# A minibinder for the Dyoxipapillomavirus 2 E6 protein

The target is protein E6 from Dyoxipapillomavirus 2.

Target sequence: MAGFKTLTELLRNTPYTRDTLRLPCIFCQTILEKKDLTSFSYKRLRLINLDDRYYAACISCTLRAAELDRIEHTQCTIEGDGVILFTNKRLEDICMRCYMCAKLLRETEKLECMWLKKPFKLISDTWRGLCRHCLIDDDRGDSHYSRY

Starting minibinder: MKEDEELKEIEKKTSKAMIEVIKVQDLLDEEGNEEKDEKRLKKIKKAFKILKEARKFIKKKAKKEK

Every structure and binding effect described here is predicted by computation, and none has been measured.

## The second helix and the loop

Is L51W favourable or unfavourable for binding? Strongly unfavourable, by prediction. Leu51, on the binder's second helix, rests against the target's Phe27, and with tryptophan there the binder finds no reliable placement. The double ring may be too bulky for this spot. The starting design remains the incumbent, the best so far and the base for the next trial.

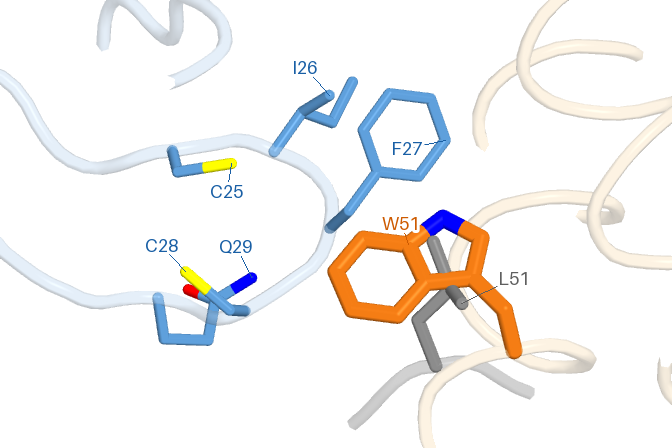
L51W beside target residues Cys25 to Gln29, with the old side chain gray, the new one orange and the target's residues blue. The close-ups each come from a single predicted structure, whose polar contacts are dashed; the text goes by what most predictions agree on, which may be fewer bonds.

Does L28G/L51F damage the interface? No, it likely benefits binding, and this design becomes the incumbent. The binder's Phe51 reaches the target's Ile26 as well as Phe27, plausibly because a flat ring covers more of that hydrophobic patch. In the binder's loop, Gly28 gives up leucine's packing and backbone hydrogen bond with target Arg46, which now bonds to the backbone of binder Val24 and Gln25. Some first-helix packing is lost, as is the salt bridge from binder Asp29 to target Arg97. The swaps come together, so neither can claim the gain.

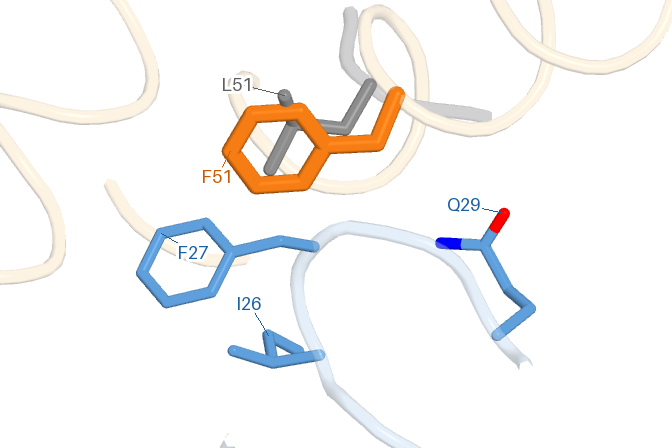
L51F with the target's Ile26, Phe27 and Gln29.

How does F48G/R55M look for binding? Poor: predicted binding deteriorates sharply. The binder's Phe48 lies among the target's Ile26, Gln29, Leu50 and Tyr55, whereas glycine only grazes Leu50. Further along the helix, Met55 loses arginine's contact with target Gln29. Removing a well-surrounded ring is a likely cause, and glycine also tends to weaken helices, though the two swaps are not separated here.

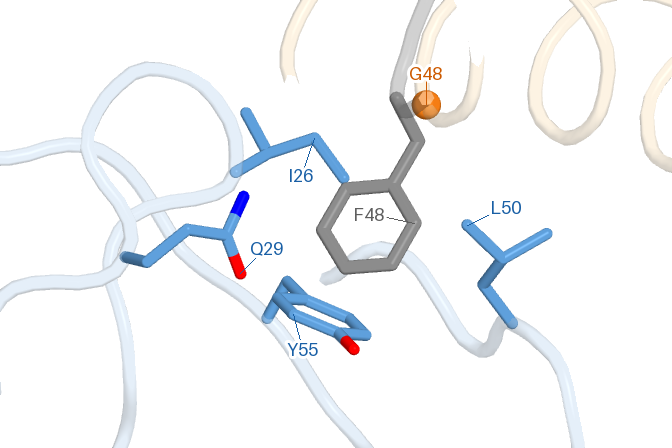
F48G with the target's Ile26, Gln29, Leu50 and Tyr55.

## The face of the first helix

Would you call I22M/R55W favourable or unfavourable? Unfavourable, by a large computed margin. The binder's Ile22 touches the target's Ala65 and Asp69, and methionine keeps only Ala65. Binder Trp55 adds target Thr30 to the Gln29 contact, but the backbone bonds from binder Val24 and Gln25 to target Arg46 disappear. Those distant losses suggest that the pair shifts how the binder sits.

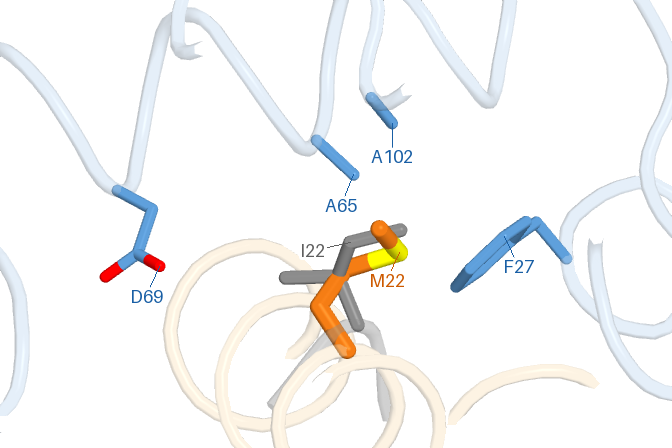
I22M with the target's Phe27, Ala65, Asp69 and Ala102.

Can you tell whether S15W harms the interface? Yes, binding is expected to suffer badly. The binder's small Ser15 sits against the target's Leu68, and the tryptophan variant has no dependable bound arrangement. The two helices probably pass too closely here to admit so large a ring.

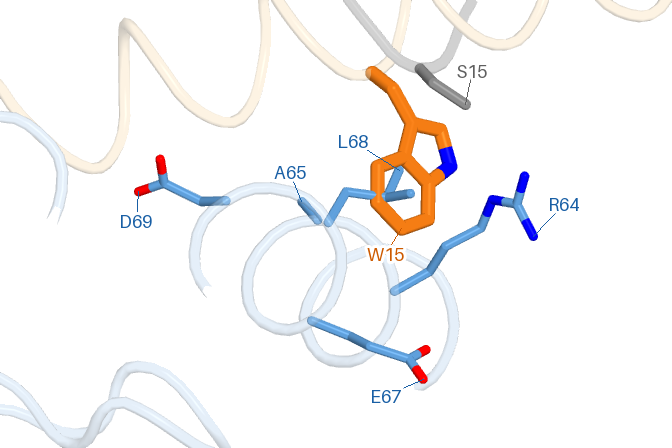
S15W laid onto the earlier design's pose, with the target's Arg64, Ala65, Glu67, Leu68 and Asp69.

What do you expect of K23R? It is unremarkable, with predicted binding about unchanged. The binder's Lys23 leans on the target's Ser124, and arginine keeps that contact while adding a hydrogen bond to the serine's backbone. Such a bond may bring little when water could serve both partners equally well. The incumbent keeps its lysine.

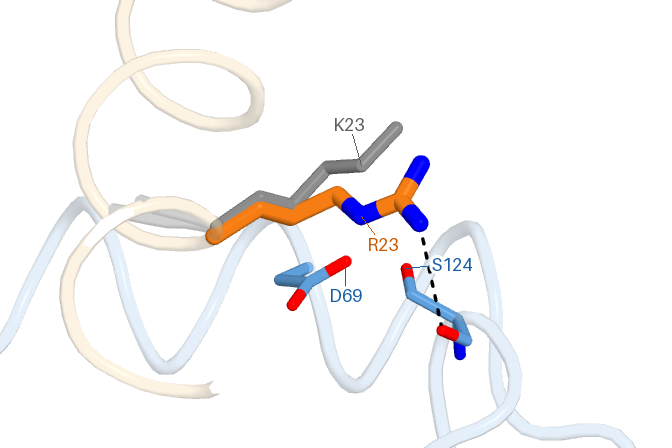
K23R with the target's Asp69 and Ser124.

Is S15M/E31Y favourable or unfavourable? Unfavourable in the model, so neither swap is kept. The binder's Met15 meets target Leu68 just as serine does. In the loop, binder Glu31 has no steady partner, while tyrosine lies against target Lys5. Despite that addition, the backbone bond from binder Gln25 to target Arg46 is lost, which may contribute, but the contacts do not show which swap is responsible.

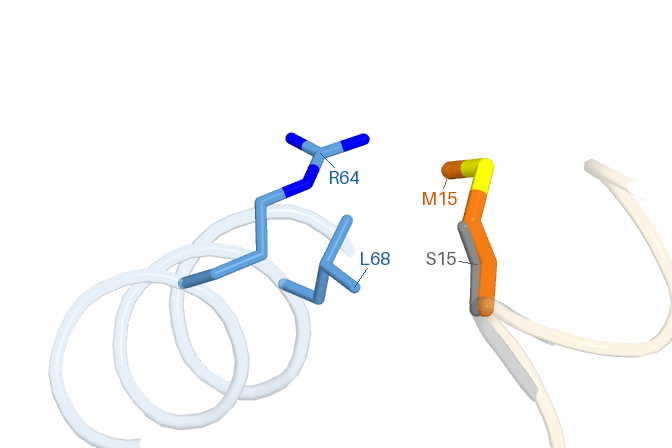
S15M with the target's Arg64 and Leu68.

Does M18F damage the interface? No, predicted binding holds, although the binder adopts a different pose. Its Met18 nestles among the target's Phe27, Cys61, Arg64, Ala65 and Leu68. Phenylalanine keeps only Phe27 and meets the target's Leu45, Ile48 and Ala57 instead. A rigid ring may be unable to follow the contours that flexible methionine fits, and a level outcome can evidently hide a rearranged interface. The incumbent stays.

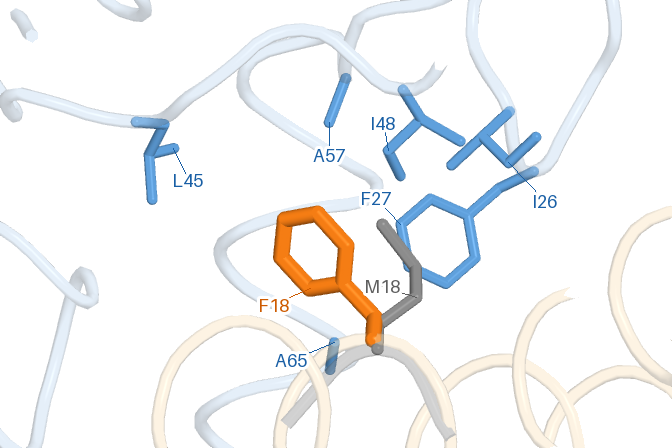
M18F, with the old binder laid onto the new pose, among the target's Ile26, Phe27, Leu45, Ile48, Ala57 and Ala65.

## The loop and its flanking helices

How does D26E/L41I look? Unremarkable, with computed binding much the same. The binder's Asp26 forms a salt bridge with target Arg128 and touches Thr126, but lies near the like charge of target Asp69. The longer glutamate keeps the bridge and settles against target Arg97 and Arg128. Binder position 41 only skims the target as either leucine or isoleucine. Both swaps preserve the basic chemistry, and neither is carried forward.

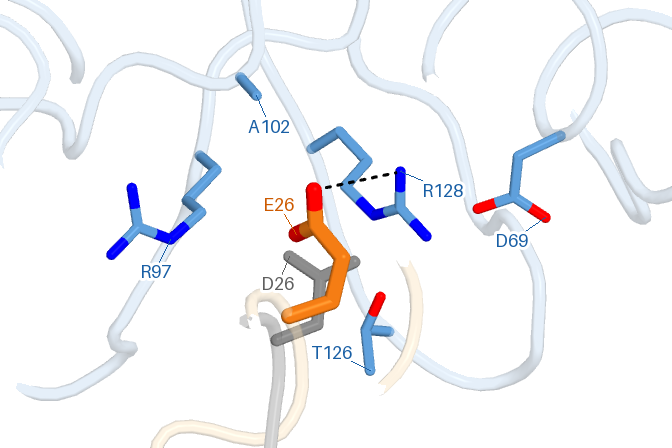
D26E with the target's Asp69, Arg97, Ala102, Thr126 and Arg128.

Is G28W favourable or unfavourable for binding? Neither; the prediction is neutral. The binder's Gly28 hardly reaches target Arg46, while tryptophan covers both Arg46 and Ile48, and binder Asp29 regains its salt bridge with target Arg97. In exchange, binder Val24 and Gln25 lose their backbone hydrogen bonds to the target. The gains and losses may cancel, and glycine stays.

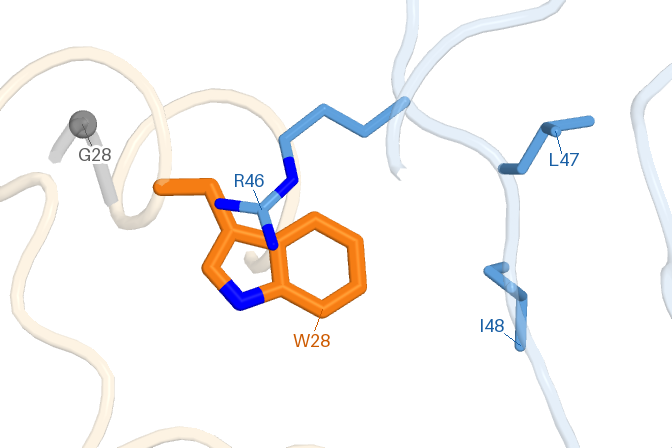
G28W with the target's Arg46, Leu47 and Ile48.

Would I19K/L41W hurt the interface? Yes, modelled binding suffers greatly. The binder's Ile19 spans the target's Leu68, Asp69, Glu72 and His73. Lysine might seem suited to those two acids, yet it retains only His73. Binder Trp41 gains contact with target Met1, Asn49 and Leu50, while binder Ser15, Met18 and Lys23 each lose a partner. The first helix appears to loosen, whether from losing isoleucine or from accommodating tryptophan.

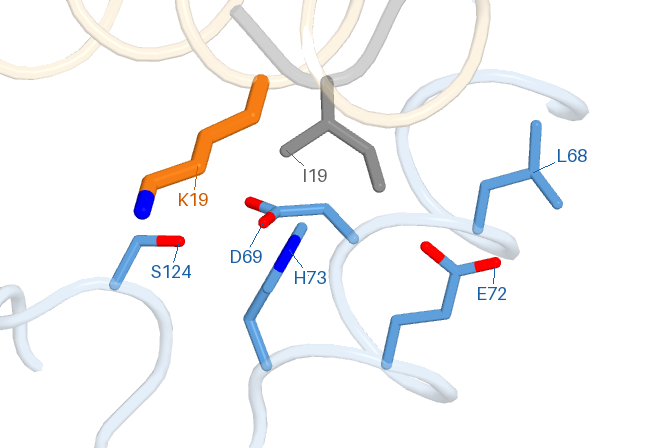
I19K with the target's Leu68, Asp69, Glu72, His73 and Ser124.

How does Q25E/L41F fare? Poorly, with a steep fall in predicted binding. The binder's Gln25 lies against the target's Leu45, Arg46 and Arg97 and makes hydrogen bonds with both arginines. The variant cannot be placed on the target with any certainty. Burying a charge may be costly even near arginines, but the larger ring at binder position 41 could also be to blame.

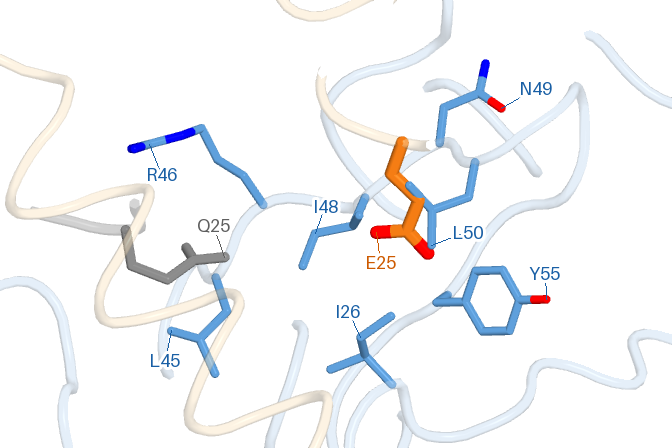
Q25E laid onto the earlier design's pose, with target residues including Leu45, Arg46 and Ile48.

## Side chains around the target's Arg46, Phe27 and Arg97

Does Q25A work for binding or against it? Heavily against it, by prediction. Alanine removes most of the side chain that binder Gln25 sets against target Leu45, Arg46 and Arg97, and no convincing complex emerges. Since this swap comes alone and alanine suits helices, the likely problem is lost contact, through either the side chain's bulk or its amide.

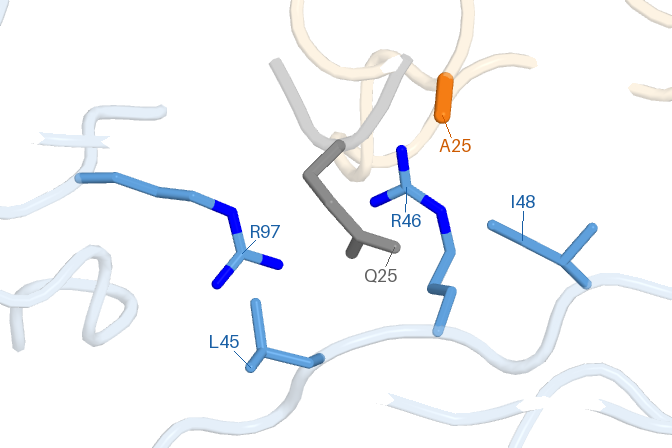
Q25A laid onto the earlier design's pose, with the target's Leu45, Arg46, Ile48 and Arg97.

Does F51A damage the interface? Yes, binding is predicted to suffer severely. Without the ring that binder Phe51 lays on target Ile26 and Phe27, the design has no well-defined pose. Leucine and phenylalanine both support a modelled complex, while alanine and tryptophan do not, which suggests a hydrophobic site with a limited range of acceptable sizes.

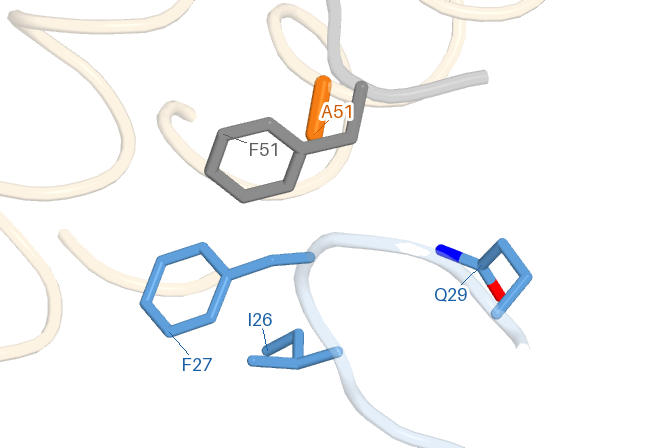
F51A with the target's Ile26, Phe27 and Gln29.

How does D26L look for binding? Promising: predicted binding improves, and the swap joins L28G/L51F in a new incumbent. The binder gives up its salt bridge to target Arg128, but also removes a negative charge from beside target Asp69. Its Leu26 rests on target Arg97 and Ala102, with a backbone hydrogen bond to Arg97. Nearby, binder Val21 and Val24 pick up target Ile26 and Met1 respectively, and binder Gln25 pairs backbone to backbone with target Arg46, although a few other contacts lapse. Nonpolar packing and reduced repulsion together seem to outweigh the bridge.

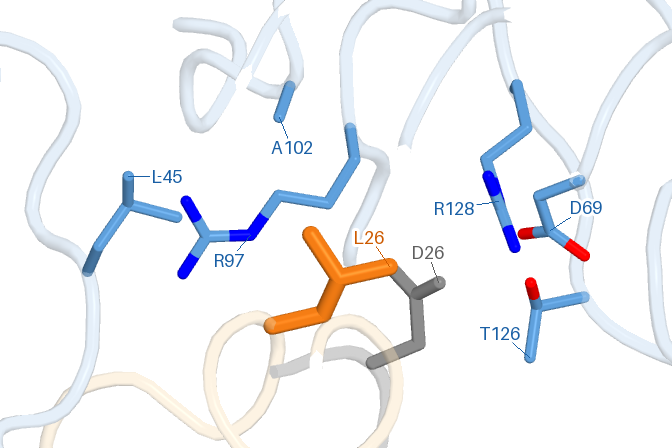
D26L with the target's Leu45, Asp69, Arg97, Ala102, Thr126 and Arg128.

## The rim around the target's Phe27 and Cys28

Is M18F/R55Q favourable or unfavourable on this incumbent? Very unfavourable, as computed. The binder's Phe18 touches the same target residues as methionine, namely Phe27, Arg64, Ala65 and Leu68, and its Gln55 keeps arginine's hydrogen bond to the backbone of target Cys28. These local contacts do not explain the drop. Further off, binder Val24 leaves target Met1, and binder Gln25 and Glu30 lose backbone bonds to target Arg46, though the Gln25 side chain gains one.

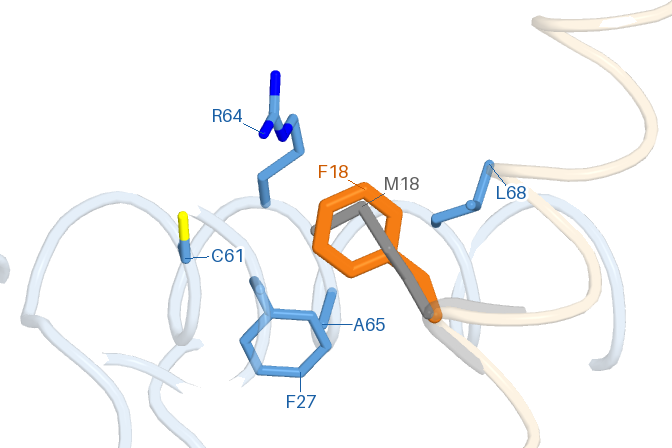
M18F with the target's Phe27, Cys61, Arg64, Ala65 and Leu68.

Does R55Q alone harm the interface? No, binding is expected to hold, and the incumbent stays. The binder's Gln55 preserves the bond to target Cys28, rests against that residue and adds a hydrogen bond to target Gln29. This points to M18F, alone or in combination, as the trouble in the previous trial. Its earlier neutral result comes with a different pose and with aspartate at binder position 26, so tolerance of the ring appears to depend on context.

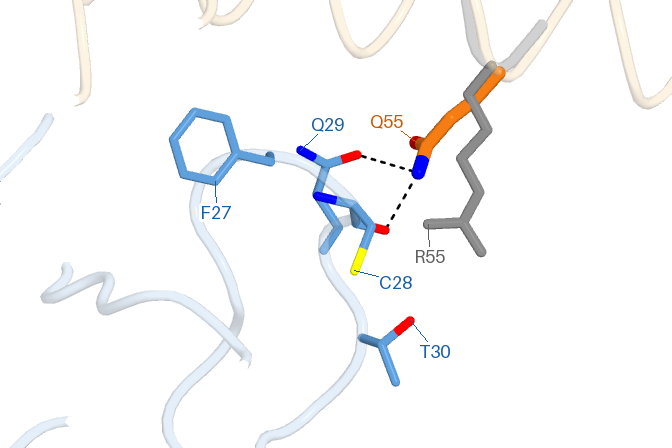
R55Q with the target's Phe27, Cys28, Gln29 and Thr30.

What do you make of Q25L? It is unremarkable, with modelled binding about level, and is not adopted. Like glutamine, the binder's Leu25 touches target Ile48 and pairs its backbone with that of Arg46, and it also reaches target Phe27. Set beside the alanine result on the earlier incumbent, this suggests that filling the space matters more than having an amide.

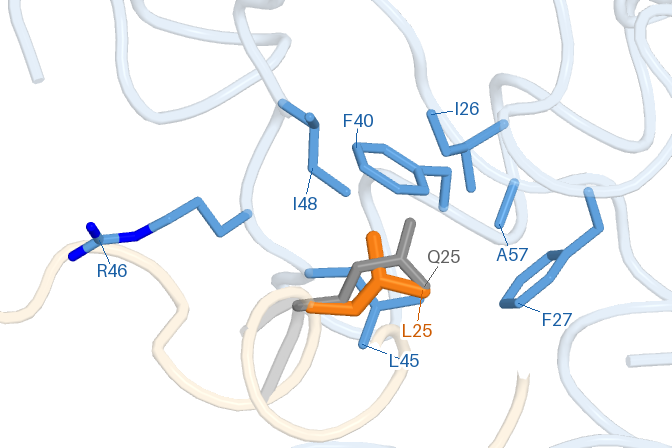
Q25L with target residues including Phe27, Leu45, Arg46 and Ile48.

## The whole interface

The best design overall carries D26L/L28G/F51 in place of the starting Asp26, Leu28 and Leu51, that is, the swaps D26L/L28G/L51F. It is predicted to bind far better than the start, and its interface is modelled with confidence.

Final sequence: MKEDEELKEIEKKTSKAMIEVIKVQLLGDEEGNEEKDEKRLKKIKKAFKIFKEARKFIKKKAKKEK

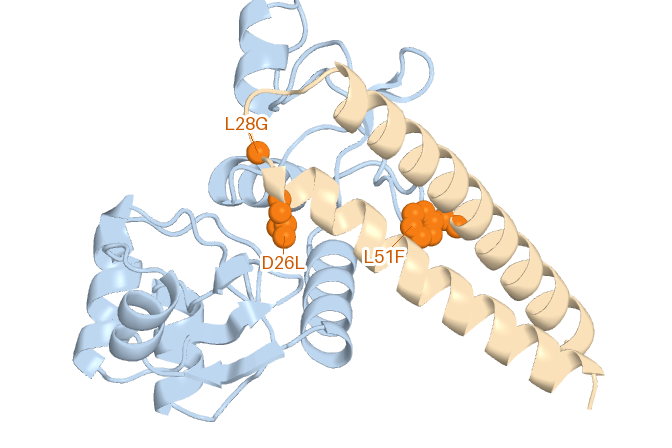
The final complex, with the target pale blue, the binder pale orange and the side chains that differ from the start as orange spheres.

What, then, does this target want? The predictions favour hydrophobic cover for its Ile26, Phe27, Ile48 and Leu50, supplied by the binder's Val21, Ile44, Phe48 and Phe51. Against the target helix running from Arg64 to His73, they favour a small residue at binder position 15, flexible methionine at 18 and isoleucine at 19 and 22, although the evidence for the isoleucines and Phe48 comes from paired swaps.

Near the target's Arg46 and Arg97, they favour a medium-sized, uncharged side chain at binder position 25, leucine over an acid at 26, and a loop whose backbone can hydrogen bond to Arg46. Binder position 55 accepts arginine or glutamine as a donor to the backbone of target Cys28. The binder changes to avoid are tryptophan at 15 or 51 and alanine at 25 or 51, while phenylalanine at 18 is a risk that depends on the surrounding design.